# Mutating a nanobody against Yersinia FlhE

The target is the flagellar protein FlhE from Yersinia.

Target sequence: MLTCLSRRVLVGLFSIGILPLNAMASGSWVADDIGITQSVRGVAISAKPLQSPVALAQDNARIVSISWRYQLMSAAPDGLQVKLCTPTRCMPLEGGSGLSRGLAGEAAATQLTFIYFIAGKGRVNPPLQVINHQVIVNYR

Starting nanobody, numbered sequentially along the chain: EVQLVESGGGLVQPGRSLTLSCAASGFTFSISIMGWYRQAPGKQRELVAAIKDSGTLYADSVKGRFTISRDNAKNSIYLQMNSLRPEDTALYYCAAFINVDGTLYWGQGTQVTVSS

Co-folded model of the target and the binder:
């Protein structure tokens, strides 16, 4: 019955070996702005880019995730499509708020642009008016 | 505590002008999006104008007639209302978007009545 003692020692040693998981510091930045007005379908409109209000300590920091929100003056028009873009790629946004890893690995100091598009032709009544849009960029 | 105090409402004749003021306290004013909303009897509250830094947004019904402005030194926003019409009659509210949680804060409102 000497085999039971070796199992306890083995389990204890493996538990101690997990300690290095907190090696990296993480950070975040927040930016928001007044959005856009769009009265026609079929024409994409880019808002003013958002960027960190403060310089990041590390030039090589990378996006882990983005929490985003946009608020509309009225109900969303049918066919509204919203994207959040770096200079290199875009991710689609589902609904008025969320958390996404769709831009993970992009430079954390990047500019982020909300792009609004309403599918179809003709006018939108009432116009799409974006009162506010915001990003919280989590990075490491 | 967040406080928004509107003033400057009143009774005016059509075609005249009025300036609304809102004094703000209890949050970092200079980085917040601020706005004016209005609610006419039997209607939903609607955005009139919003401001952040030098960027502005206006409802189509007031473009060219109303101007929102901000004075960070006085923690105040203003609404200059020109060429007033009877349909501008409403209770006007100051509002603040106090960031991270997206909470919208309201003042008590100031009444504007445009009538002969």
């Amino acid at each position: 019955m000497l085999t039971c003692l070796s199992r306890r020692v083995l389990v204890g040693l493996f538990s101690i070996g997990i300690l290095p998981l907190n090696a990296m510091a993480s950070g975040s930045w927040v930016a928001d702005d007044i959005g856009i007005t769009q009265s026609v379908r079929g024409v994409a409109i880019s808002a003013k880019p958002l960027q960190s209000p403060v310089a990041l300590a590390q030039d090589n920091a990378r996006i882990v995730s983005i929490s985003w929100r946009y608020q509309l003056m009225s109900a969303a028009p049918d066919g509204l499509q919203v994207k959040l873009c770096t200079p290199t790629r875009c991710m689609p946004l589902e609904g008025g708020s969320g958390l996404s890893r769709g831009l993970a690995g992009e430079a954390a100091a990047t500019q982020l642009t909300f792009i609004y598009f309403i599918a179809g032709k003709g006018r939108v009544n009432p116009p799409l008016q974006v009162i506010n849009h915001q990003v919280i960029v989590n990075y490491r | 505590e967040v406080q928004l105090v509107e003033s400057g409402g009143g009774l005016v004749q059509p075609g005249r002008s009025l300036t609304l003021s809102c004094a703000a306290s209890g949050f970092t004013f200079s980085i917040s999006i601020m706005g004016w909303y209005r609610q006419a009897p039997g209607k939903q509250r609607e955005l009139v104008a919003a401001i952040k830094d030098s960027g502005t947004l206006y409802a189509d019904s007031v473009k060219g007639r109303f101007t929102i402005s901000r004075d960070n030194a006085k923690n105040s926003i203003y609404l200059q209302m020109n060429s007033l019409r009877p349909e501008d009659t409403a209770l006007y509210y100051c509002a603040a978007f106090i960031n991270v949680d997206g909470t919208l804060y309201w003042g008590q409102g100031t009444q504007v009545t445009v009538s002969s």

Every structure and every verdict on binding here comes from a prediction of the interface, not from measurement.

## Trial 1: I51→W

Binder I51 lies in CDR2 and has no assignable contacts, since the starting design lacks a reliable pose. The prediction for I51→W against FlhE is unfavorable. The mutant cannot be placed either, so contacts offer no explanation. The starting design remains the parent.

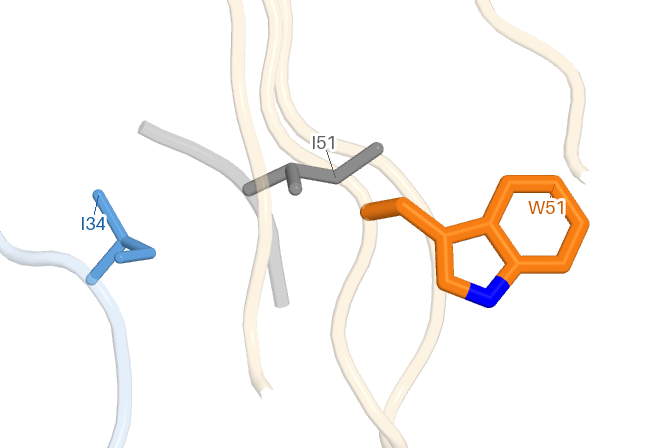
I51→W near target I34, with the old side chain gray, the new one orange and target residues blue. Dashes in these pictures mark polar contacts in a single prediction; only those that persist from model to model count as bonds in the text.

## Trial 2: G55→N and F97→Y

Binder G55 in CDR2 and F97 in CDR3 likewise have no defined partners. Together, these mutations greatly strengthen predicted binding, and the mutant becomes the parent.

A pose emerges. Binder N55 hydrogen-bonds to target D33 and rests against target I34 and K48, while binder Y97 touches and hydrogen-bonds to target N132. The added amide and hydroxyl plausibly anchor two loops at once, though this trial cannot separate their contributions.

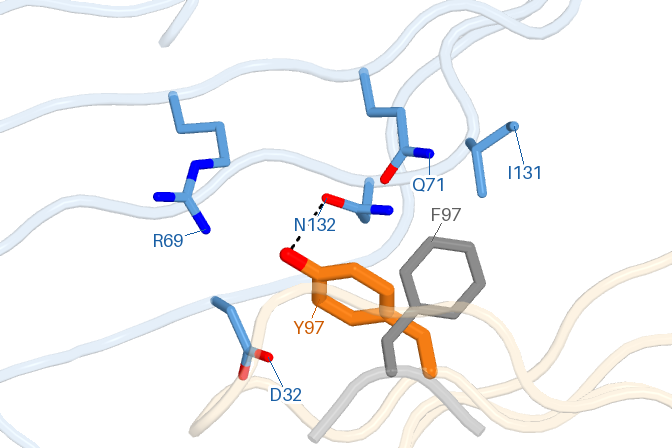
F97→Y among target D32, R69, Q71, I131 and N132.

## Trial 3: V100→S

Binder V100, in CDR3, makes no consistent contact with FlhE. Adding V100→S is expected to make binding tighter, and it is carried forward. Serine finds no steady partner either, so contacts do not explain the gain. A small polar residue may simply suit this loop better.

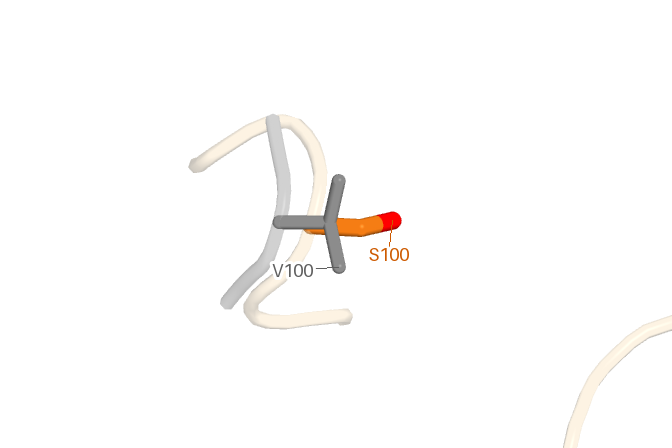
V100→S, with no target residue close enough to draw.

## Trial 4: N55→D and L57→I

In CDR2, binder N55 hydrogen-bonds to target D33, and binder L57 lies against target I34, I36 and T37. It would seem that the pair leaves predicted affinity far lower, so the parent stays. No reliable pose remains. Aspartate may repel target D33, but the reshaped side chain at binder position 57 could also contribute.

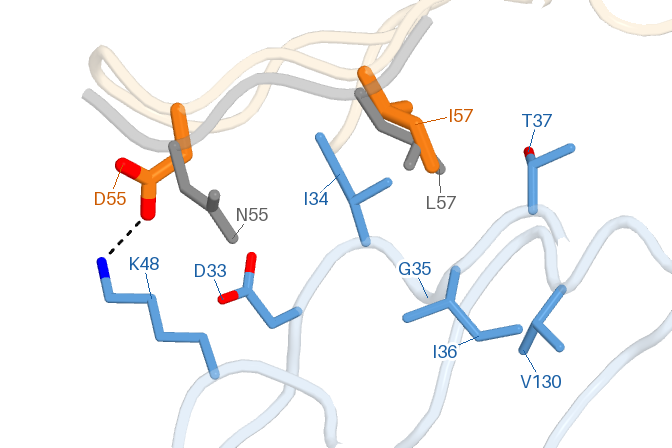
N55→D and L57→I beside target D33, I34, I36, T37 and K48.

## Trial 5: N55→R

Binder N55 contacts both acidic D33 and basic K48 on the target, along with I34. For the binder carrying N55→R, modelled association is strongly disfavored relative to the parent, which is retained.

Arginine forms a salt bridge with target D33, hydrogen-bonds to the target I34 backbone and keeps both packing partners, but brings positive charge close to target K48. Elsewhere, binder K52 and Y97 gain hydrogen bonds, while packing against target D32 and T37 is lost. Repulsion and bulk may outweigh the new bonds.

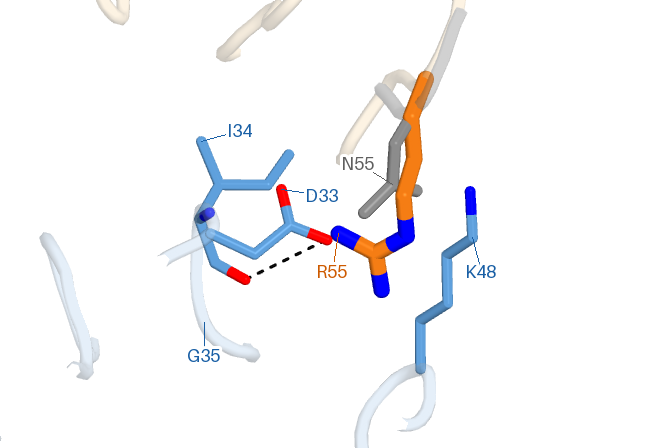
N55→R beside target D33, I34, G35 and K48.

## Trial 6: N55→S

Serine shortens binder N55, which bonds to target D33 and leans on target I34 and K48. The computed effect of N55→S on FlhE binding is unfavorable, and the parent stays. The hydrogen bond survives but the packing disappears, suggesting that asparagine's reach matters too.

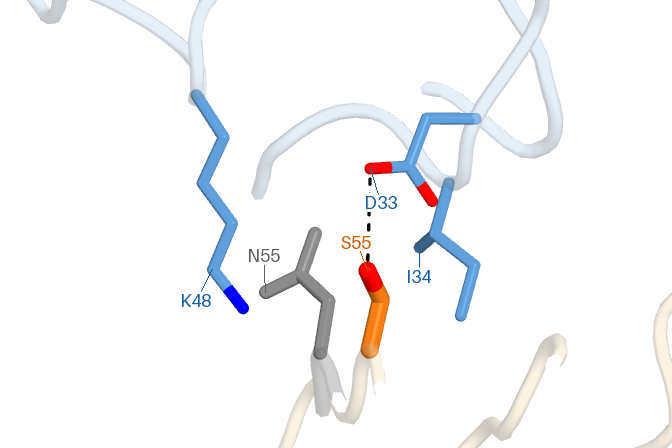
N55→S with target D33, I34 and K48.

## Trial 7: N99→Y

Binder N99, in CDR3, only grazes target D32 and Q134. N99→Y leaves predicted binding essentially as is and is not adopted. The ring settles against target D32, apparently with little net benefit.

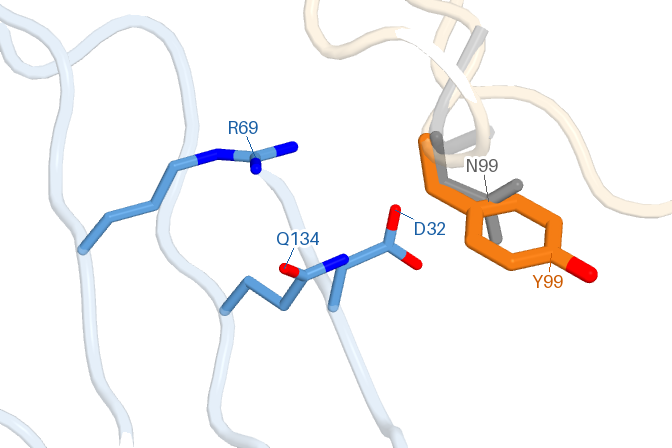
N99→Y near target D32, R69 and Q134.

## Trial 8: T28→A and D53→G

Neither binder T28 in CDR1 nor D53 in CDR2 consistently touches FlhE. Adding both mutations should make modelled binding tighter, and both enter the parent.

The new residues also lack steady contacts, but binder K52 gains a hydrogen bond to the backbone of target D32. Glycine may let CDR2 adjust, or removing an acid may ease the approach to target D32 and D33. Neither mutation can be credited alone.

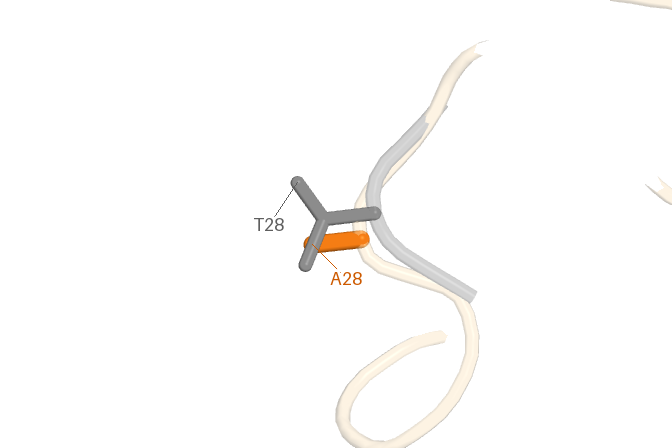
T28→A, with no target residue near enough to show.

## Trial 9: N55→Y and L57→W

Binder N55 and L57 together cover target D33, I34, I36, T37 and K48. The two aromatic replacements appear to leave computed affinity much lower and are dropped. The binder no longer docks reliably, perhaps because one or both rings crowd the target strand.

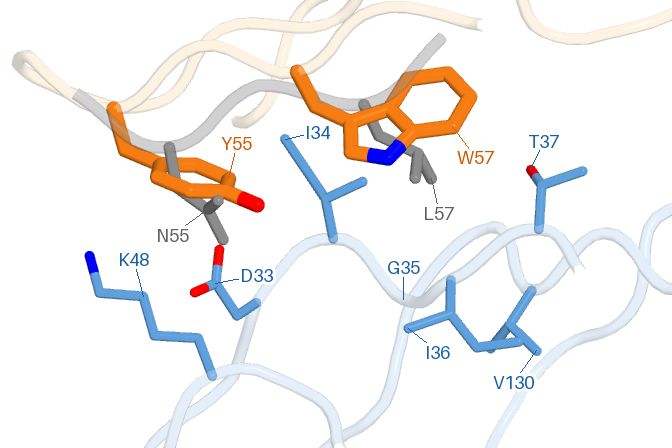
N55→Y and L57→W alongside target D33, I34, I36, T37 and K48.

## Trial 10: K52→Y and S100→E

Binder K52, in CDR2, holds target D32 through a salt bridge and a backbone hydrogen bond, and packs against target D32 and D33. Binder S100 has no steady partner. With both mutations, predicted association is heavily disfavored relative to the parent, which stays.

The pose becomes uncertain. Losing the salt bridge is a likely cause, although added negative charge from glutamate may also hurt.

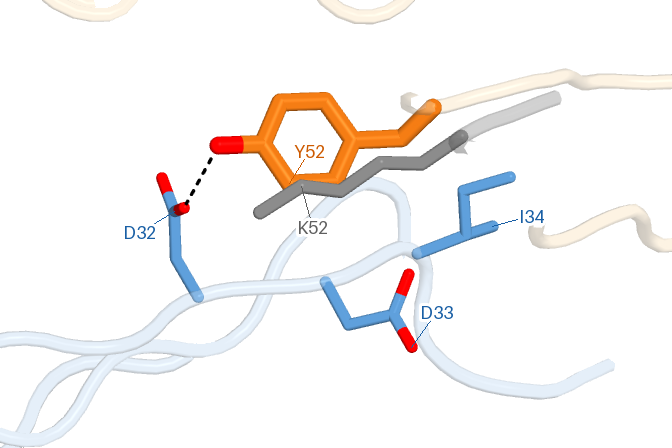
K52→Y beside target D32, D33 and I34.

## Trial 11: Y97→H and D101→T

In CDR3, binder Y97 hydrogen-bonds to target N132, while binder D101 brushes target R69. The predicted result for this pair against FlhE is no appreciable effect, and the parent is kept.

Histidine preserves the bond and packing with target N132 and adds a hydrogen bond to target R69, which threonine only skims. Another polar ring therefore seems acceptable, at least alongside D101→T.

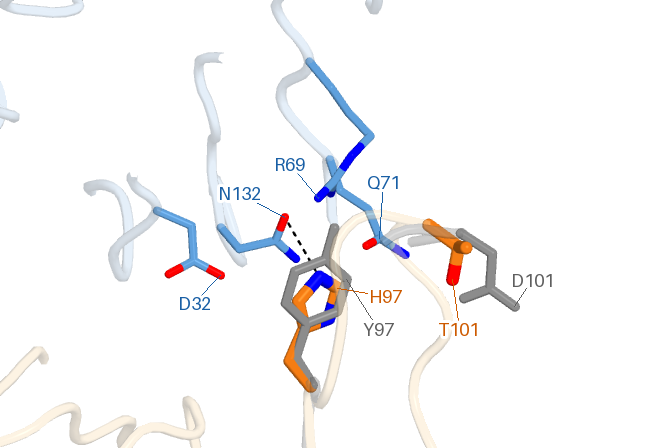
Y97→H and D101→T with target D32, R69, Q71 and N132.

## Trial 12: I33→V

Binder I33, in CDR1, sits against target D33 and I34. I33→V sharply weakens predicted binding and is discarded. Valine keeps target I34 but loses target D33, and new CDR3 contacts with target Q71 and R69 do not compensate. Isoleucine's extra carbon probably completes a close fit.

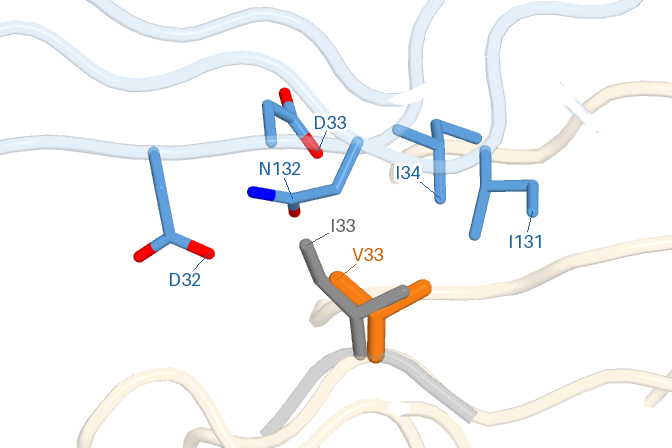
Binder I33→V among target D32, D33, I34, I131 and N132.

## Trial 13: I33→T and L57→I

Binder I33 and L57 share target I34, with the former also reaching target D33 and the latter target I36 and T37. Adding these mutations is expected to make binding much weaker, so the parent stands.

Threonine loses target D33, and isoleucine loses target T37. Binder K52 also loses its backbone hydrogen bond, while binder N99 gains a bond to target R69. Reduced packing along the strand is a plausible cause, consistent with I33→V.

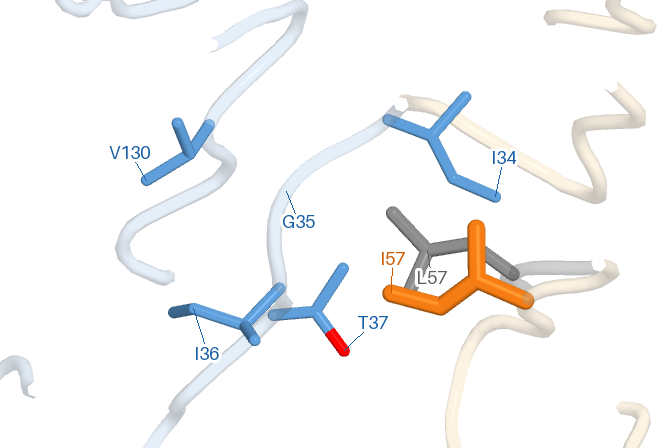
L57→I near target I34, I36, T37 and V130.

## Trial 14: L57→Y and Y97→R

Binder L57 rests on target I34, I36 and T37, and binder Y97 engages target N132. It would seem that these mutations leave modelled affinity far lower, and neither is kept. Without a dependable pose, contacts cannot show whether the bulkier ring or the new charge is responsible.

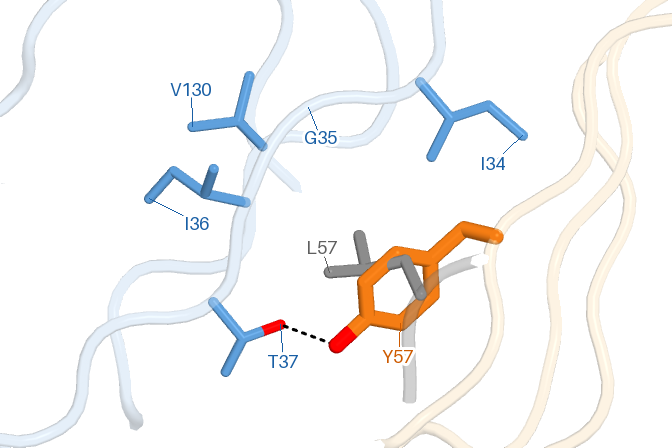
L57→Y beside target I34, I36, T37 and V130.

## Trial 15: N55→R and G102→N

Binder N55 meets target D33, I34 and K48, while binder G102 in CDR3 scarcely reaches target R69 and Q71. For this double mutant, computed association is disfavored relative to the parent, which is unchanged.

Arginine again pairs with target D33 while pressing against like-charged target K48. Neither it nor binder A50 now packs against target I34, although binder N102 gains packing with target R69. The setback is milder than in trial 5, but the parents differ, so G102→N cannot be credited.

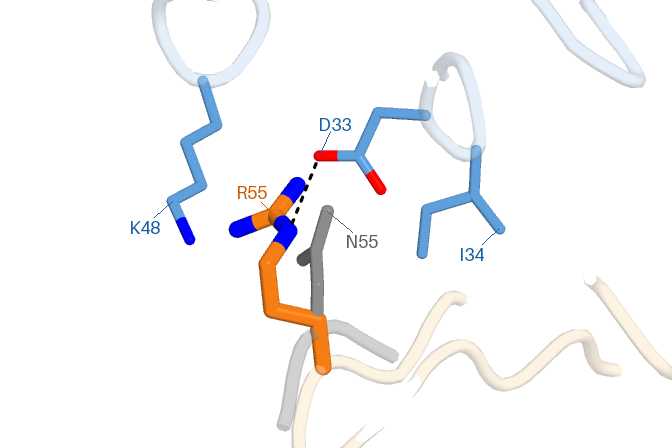
N55→R with target D33, I34 and K48.

## Trial 16: N55→G and Y97→F

These reversions replace the binder residues that hydrogen-bond to target D33 and N132. The prediction for the pair against FlhE is strongly unfavorable, and the parent stays. Glycine only grazes target I34, and phenylalanine touches target N132 without bonding. As in trial 2, the two polar side chains seem important when taken together.

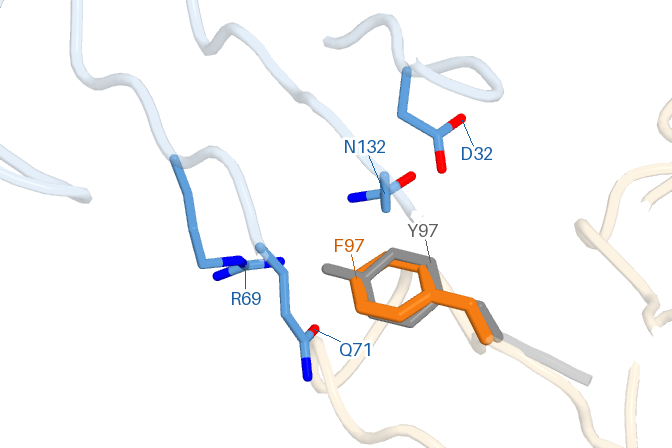
Y97→F among target D32, R69, Q71 and N132.

## Trial 17: K52→R and Y97→R

Binder K52 engages target D32 and D33, and binder Y97 bonds to target N132. The two arginines greatly weaken predicted binding and are not carried forward.

Binder R52 retains the interactions with target D32 but loses packing against target D33. Binder R97 still touches target N132 but trades its hydrogen bond for a salt bridge to target D32. Two arginines sharing one carboxylate may be a poor exchange for the lost contacts, though neither is tested alone.

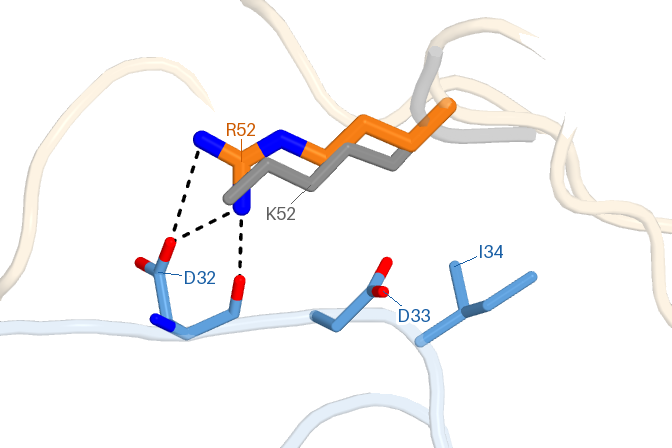
K52→R beside target D32, D33 and I34.

## The resulting design

The best design is the parent from trial 8, carrying T28→A, D53→G, G55→N, F97→Y and V100→S. It has a confidently modelled interface and is predicted to bind far better than the start.

Final sequence: EVQLVESGGGLVQPGRSLTLSCAASGFAFSISIMGWYRQAPGKQRELVAAIKGSNTLYADSVKGRFTISRDNAKNSIYLQMNSLRPEDTALYYCAAYINSDGTLYWGQGTQVTVSS

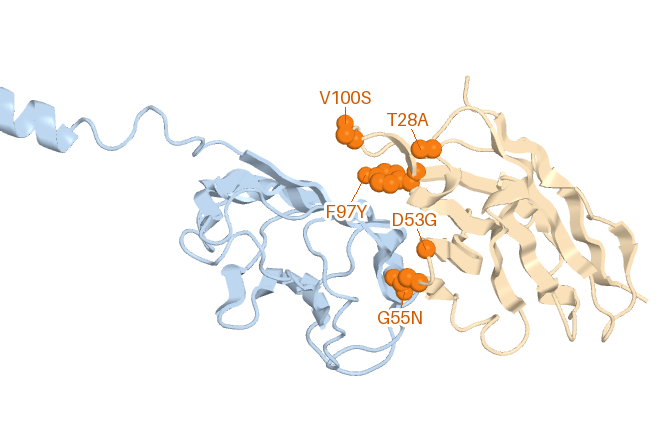
The final complex, with the target pale blue, the binder pale orange and side chains that differ from the start as orange spheres.

## What FlhE wants from a binder

The predictions favor a close fit along the target strand from D32 to T37. On the binder, this means lysine at 52 to pair with target D32, isoleucine at 33 to cover target D33 and I34, and leucine at 57 to span target I34, I36 and T37. At binder position 55, neutral asparagine bonds to target D33 while packing beside target K48. At 97, a hydrogen-bonding ring, tyrosine or possibly histidine, suits target N132. The preferences at binder positions 52, 57 and 97 rest on paired mutations only.

Untested positions complete the interface. Binder Y37 and R45 meet target M73, binder A50 and L104 meet target I34 and I131 respectively, and the binder's L47 and D60 hydrogen-bond to target Q129 and S39 respectively.

The predictions disfavor shortening binder residues 33 or 55 and placing arginine at 55. Less certainly, they disfavor an acid at 55, arginine at 97, and aromatic rings at 52, 55 or 57. Extra salt bridges do not guarantee better predicted binding, while smaller residues at loop positions outside the contact surface can help.